The surface this nanobody covers is built mostly from helices, with a little strand alongside, and it mixes greasy side chains with amides and acids. It belongs to a Pseudomonas toxin of the RelE/ParE family, part of a type II toxin-antitoxin system. Every structure and outcome here is a computer prediction rather than a measurement.

The target: MSKKKYTVILANTAQFSIENQIQFLAGHAPTEVSQAAAYGHVMPLVDQVVSLLGAAPNAYPVAPELAKLGITKFRRLLVENFRVFYEVNELSLTVTVILFINQRQSVERALVDYAILGSLP

The starting nanobody: QVQLVQSGGGLVQAGGSLRLSCAASVRPIFLYTVGWYRQAPGKQRELVADIDPLGSTNYADSGKGRFTISRDNAKNTVYLQMNRLKPEDTAVYYCHAYLRLFPPDEAWGQGTQVTVSS

Residues are numbered sequentially along each chain, not by an antibody scheme. Each mutant is compared with the parent, meaning the best design so far.

The first mutant pairs L to V at position 54 with F to L at position 102. In CDR2, L54 rests on the target's Y39; in CDR3, F102 lies against the target's L10 and V50 and makes a backbone hydrogen bond with L10. The mutant underperforms in silico, and no reliable pose emerges. Both side chains shrink, which may cost packing, but neither can be blamed individually.

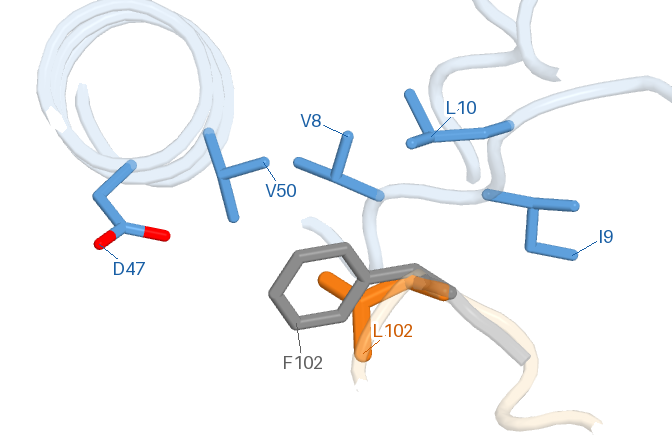
F to L at position 102 near target L10 and V50, with the old side chain gray, the new one orange and target residues blue. Here and below, any dashes link polar atoms that lie close in one sampled model; the text counts only contacts that most of the models share.

Next is L to K at position 101, where the CDR3 leucine leans on the target's Q15. This underperforms the parent in silico and leaves the placement uncertain. A long, positively charged side chain may be awkward to accommodate here.

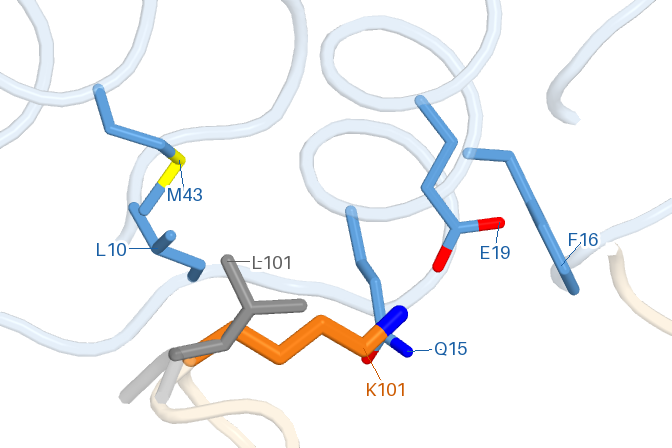
L to K at position 101, laid onto the parent's pose, near target Q15 and M43.

F to W at position 102 enlarges the ring that sits against the target's L10 and V50. In silico, the mutant underperforms, with no dependable binding mode. Tryptophan may be too bulky for this spot beside the strand.

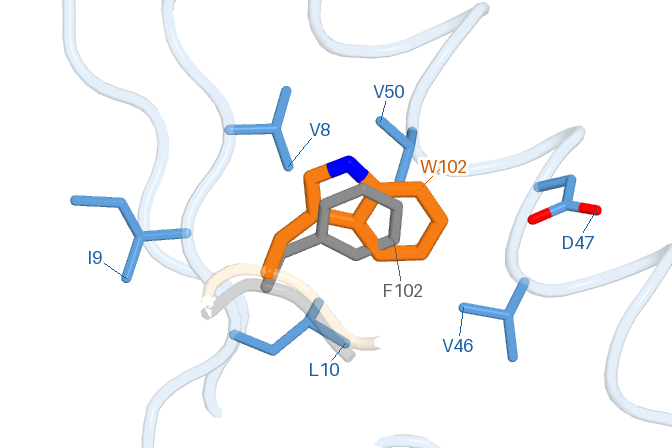
F to W at position 102, with target L10, V46 and V50.

The binder's R100, in CDR3, lies along the target's M43 and forms a salt bridge with D47. R to K at position 100 keeps the charge, yet underperforms in silico. There is no trustworthy pose to inspect, but lysine's shorter reach and lack of a flat guanidinium group plausibly matter.

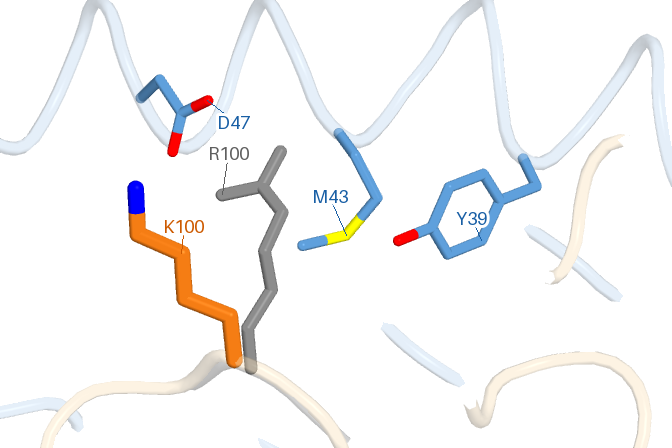
R to K at position 100, with target Y39, M43 and D47.

In CDR1, L to N at position 31 replaces a leucine that touches the target's E19 and I22. The result underperforms in silico and fails to settle convincingly on the target. An amide is probably a poor partner for the hydrocarbon of I22.

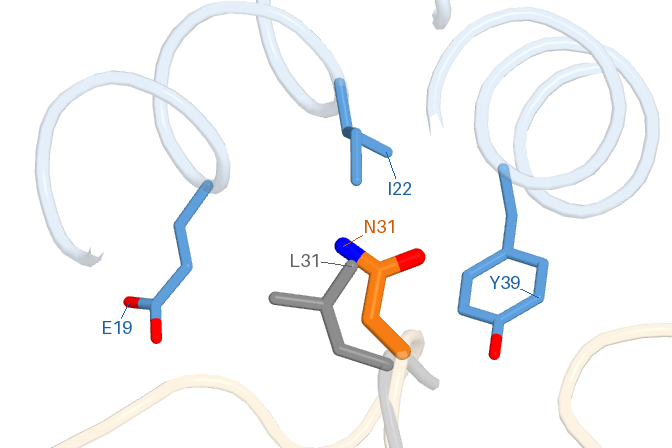
L to N at position 31, laid onto the parent's pose, near target E19 and I22.

L to N at position 54 makes the same swap on the leucine resting against the target's Y39. It also underperforms in silico, without a clear pose. The tyrosine ring likely prefers a nonpolar neighbor of about leucine's size.

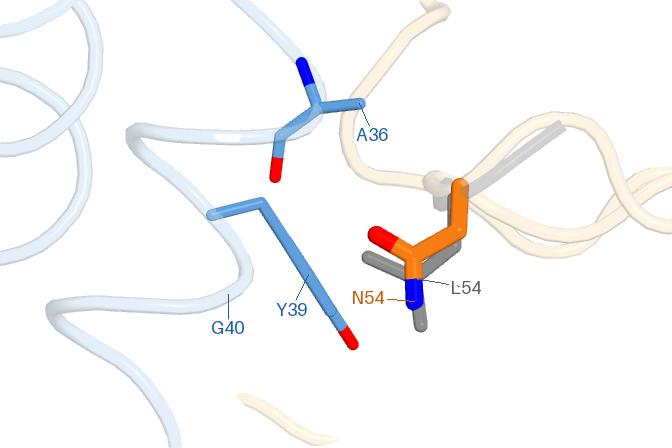
L to N at position 54, laid onto the parent's pose, near target A36 and Y39.

L to R at position 101 returns to the leucine beside the target's Q15. Arginine underperforms in silico, and its complex is uncertain. Together with the lysine result, this suggests that long cationic side chains suit the position badly.

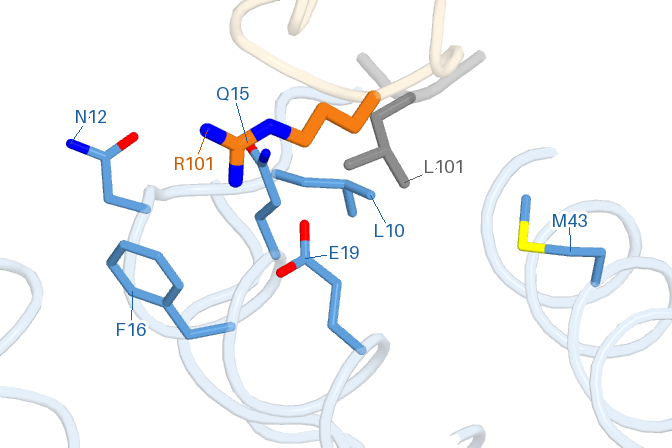
L to R at position 101, laid onto the parent's pose, near target Q15, F16 and E19.

Another mutant combines G to H at position 55, in CDR2, with L to I at position 99, in CDR3. The old residues only graze the target, at E32 and E19 respectively. The pair underperforms in silico and yields no credible pose. Such faint contacts do not explain the loss, though either edit could disturb its loop's shape.

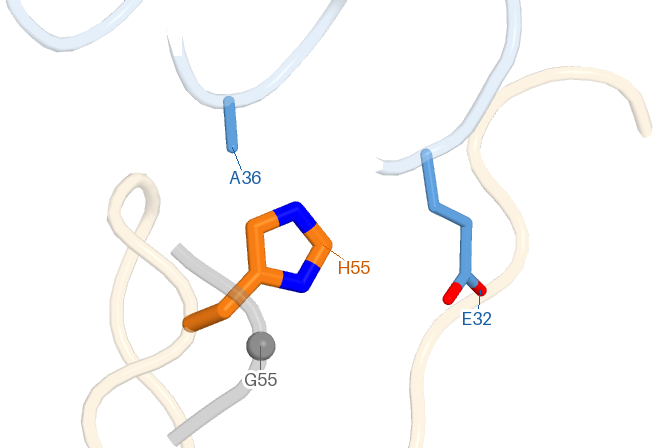
G to H at position 55, with target E32 and A36.

D to N at position 105 neutralizes a CDR3 residue that has no consistent contact with the target. This mutant outperforms the parent in silico and takes its place. N105 just brushes the target's Q15, the binder's L101 gains packing on M43, and framework N73 loses its hydrogen bond to E32. The direct contact is slight, so the benefit may come from removing a negative charge near a surface that carries acids of its own.

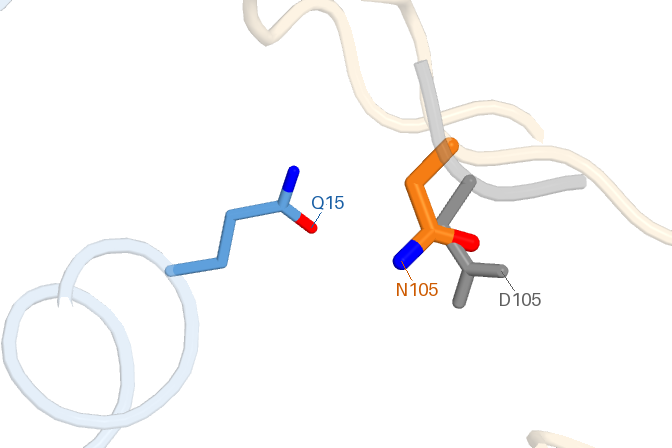
D to N at position 105, with target Q15.

On that background come L to I at position 31 and L to N at position 101. L31 touches the target's E19 and I22, while L101 now lies against L10, Q15 and M43. The double mutant outperforms in silico, and both edits carry forward. I31 keeps the leucine's partners, whereas N101 only skims L10 and Q15. New packing appears elsewhere: binder F30 on target A26, binder Y32 on E19 and binder L99 on M43. The loops may be seating better, though the credit cannot be divided between the edits.

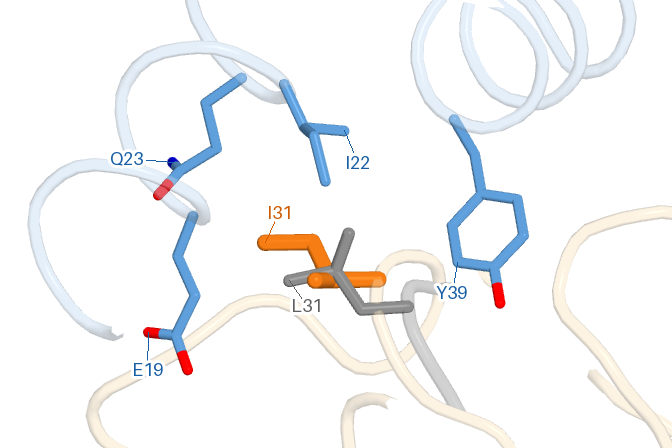
L to I at position 31, with target E19, I22, Q23 and Y39.

P to W at position 53 arrives with F to M at position 102. The CDR2 proline sits on the target's Y39, and F102 in this parent touches V50. The combination underperforms by a wide margin in silico, with no reliable pose. Added bulk in CDR2, a lost ring in CDR3 or both could be responsible.

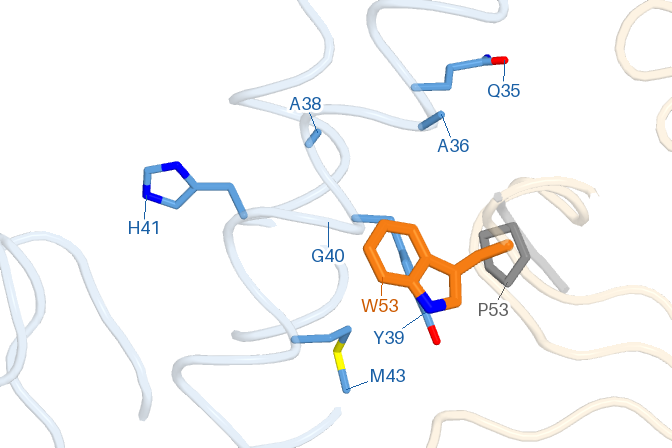
P to W at position 53, laid onto the parent's pose, near target A36, Y39 and G40.

F to L at position 30 trims a CDR1 ring that spans the target's I22, A26 and Q35. In silico it underperforms badly. L30 retains only I22, and the binder shifts: its R27 loses packing on E19 and a hydrogen bond to N20, and its P28 leaves Q23. New hydrogen bonds from binder Y32 to Q15 and binder N101 to D47 do not compensate. The broad ring probably helps hold CDR1 in place.

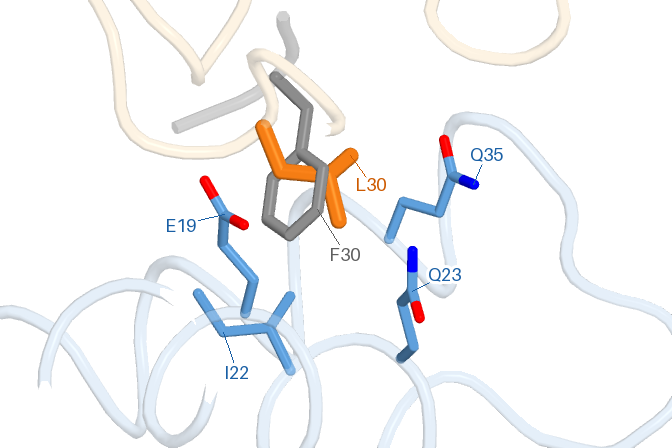
F to L at position 30, with the parent laid onto the new pose, near target I22, Q23 and Q35.

P to F at position 103 changes a CDR3 proline that has only a glancing contact with the target's I9. The mutant outperforms in silico and becomes the parent. F103 nestles among the target's L10, Q15, I18, M43 and V46. Covering this largely hydrophobic patch may help, but so may freeing the backbone from proline's constraints.

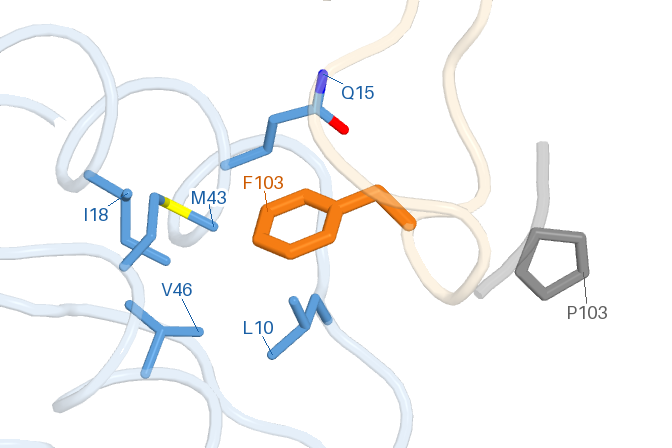
P to F at position 103, with the parent laid onto the new pose, among target L10, Q15, I18, M43 and V46.

L to V at position 99 shortens the side chain resting on the target's M43. It performs about as well as the parent in silico and is not kept. V99 hardly reaches M43, and the pose moves. The binder's R27 trades N20 for F16, F30 trades A26 for Q23, R100 gains packing on D47, and Y32 loses packing on E19. These exchanges seem to cancel out.

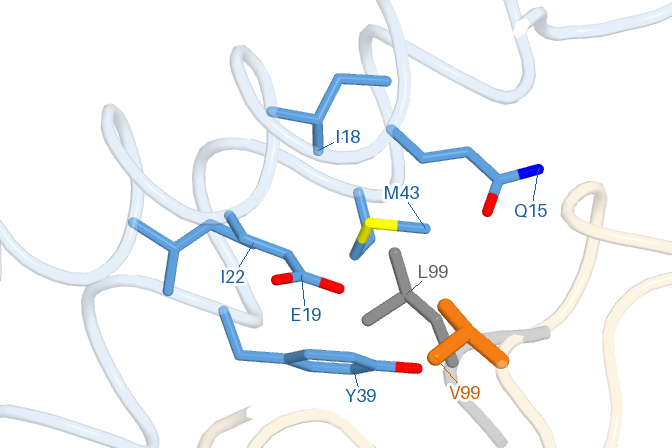
L to V at position 99, with target I18, E19 and M43.

P to W at position 53 now appears alone, replacing the proline on the target's Y39. It underperforms the parent heavily in silico. W53 does contact A36 and Y39, but the binder moves, its L54 loses both of those residues, and its F30 leaves A26. The large ring apparently displaces its neighbor, which may also have hurt the earlier double mutant.

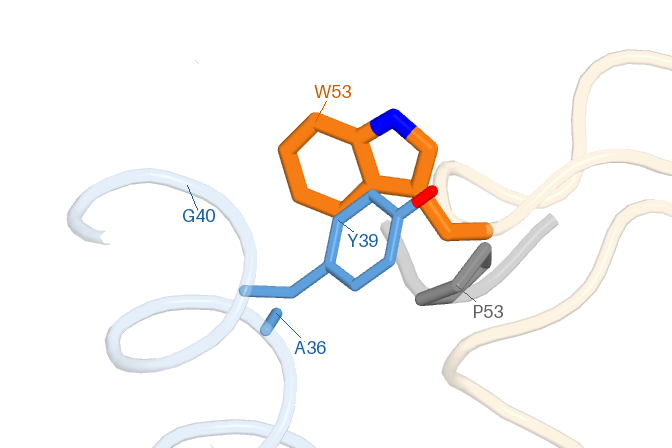
P to W at position 53, with target A36, Y39 and G40.

R to K at position 27 alters a CDR1 arginine that lies against the target's E19, forms a salt bridge with it and hydrogen-bonds to N20. The mutant underperforms sharply in silico. K27 keeps the salt bridge and touches F16, but gives up N20 as the pose shifts. Binder Y32 and L99 lose their packing and R100 its hydrogen bond to Y39, while F30, I31 and N101 pick up contacts. Charge alone seems insufficient, although no single lost contact clearly accounts for so large a drop.

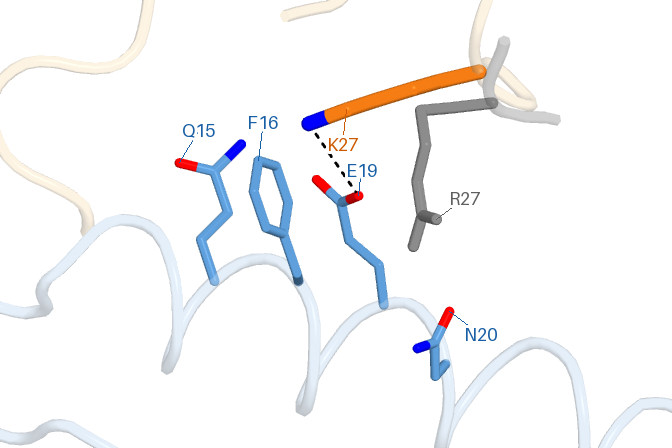
R to K at position 27, with target F16, E19 and N20.

L to V at position 99 returns alongside P to G at position 104. These CDR3 residues rest on the target's M43 and L10 respectively. The mutant roughly matches the parent in silico, so the parent stays. V99 holds on to M43, G104 has no lasting contact, and the pose shifts much as it did with valine alone. The proline's contact therefore looks dispensable.

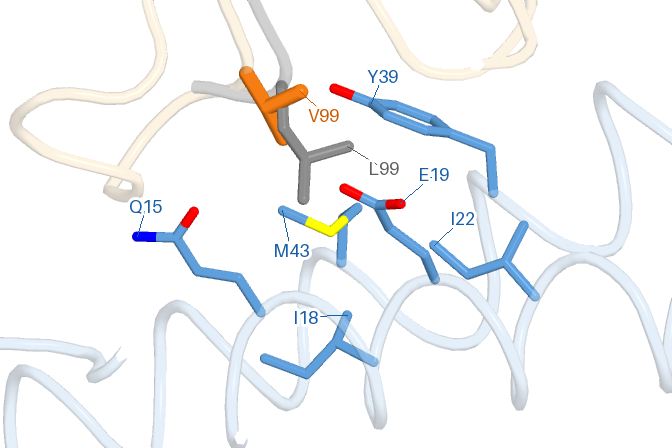
L to V at position 99 in the double mutant, with target I18, E19 and M43.

F to L at position 102, this time by itself, reduces a ring that now touches the target's L10, V46 and V50. In silico the result is about level with the parent, and the edit is not adopted. L102 only brushes L10, and the binder's R100 loses its hydrogen bond to Y39. Perhaps F103 now covers enough of the patch to make this ring optional. The different background means the first mutant's loss still cannot be pinned on position 54.

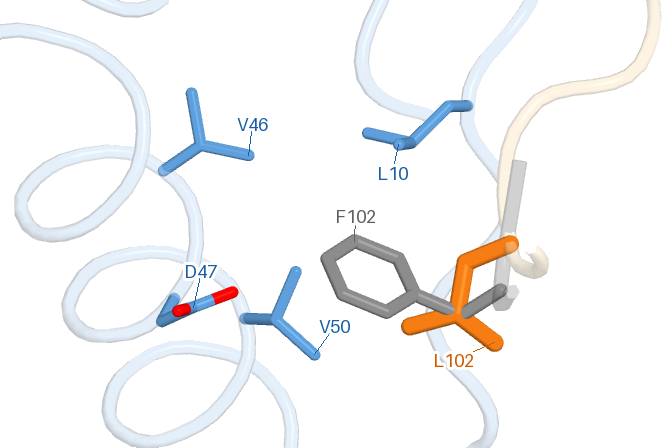
F to L at position 102, with target L10, V46 and V50.

F to V at position 103 removes the ring lodged among the target's L10, Q15, I18, M43 and V46. The mutant ties, roughly, with the parent in silico, which remains in place. V103 gives up that packing and forms a backbone hydrogen bond to Q15, which the binder's R27 also reaches in a shifted pose. Proline's NH-less backbone could not donate such a bond, so the earlier gain may owe as much to losing proline as to adding a ring.

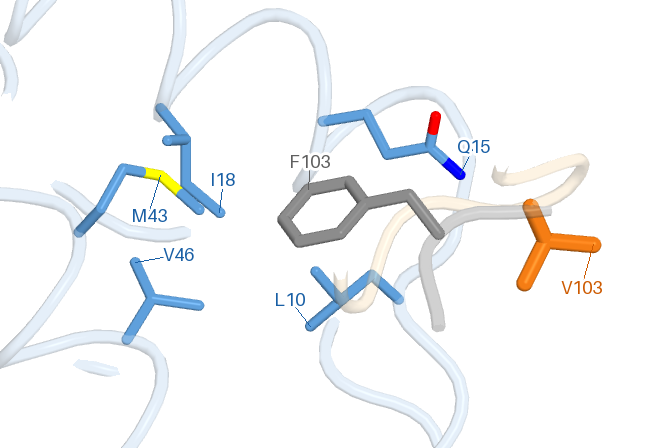
F to V at position 103, with target L10, Q15, I18 and M43.

The best design overall carries L to I at position 31, L to N at position 101, P to F at position 103 and D to N at position 105. It far outperforms the starting nanobody in silico, although its interface is predicted with only moderate confidence.

Its sequence: QVQLVQSGGGLVQAGGSLRLSCAASVRPIFIYTVGWYRQAPGKQRELVADIDPLGSTNYADSGKGRFTISRDNAKNTVYLQMNRLKPEDTAVYYCHAYLRNFFPNEAWGQGTQVTVSS

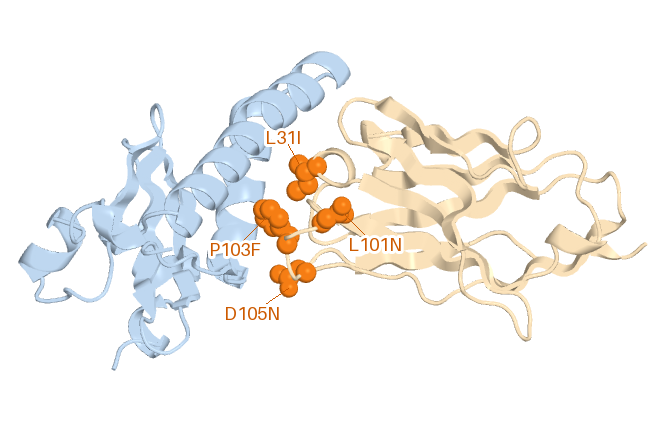
The final complex, with the target pale blue, the binder pale orange and the side chains that differ from the start as orange spheres.

For this target, the predictions favor a CDR1 with arginine at 27 against the target's E19, phenylalanine at 30 across I22, A26 and Q35, and a branched hydrophobic residue at 31. Against the target's Y39, they favor a compact proline at 53 with leucine at 54. In CDR3 they favor arginine at 100 reaching D47, a neutral amide at 105, and a nonpolar residue other than proline at 103, near the patch around L10 and M43. Asparagine is acceptable at 101, and in the improved background positions 99, 102 and 104 tolerate smaller side chains.

The changes they disfavor are lysine in place of either arginine, leucine at 30, asparagine at 31 or 54, long positive side chains at 101, and tryptophan at 53 or 102.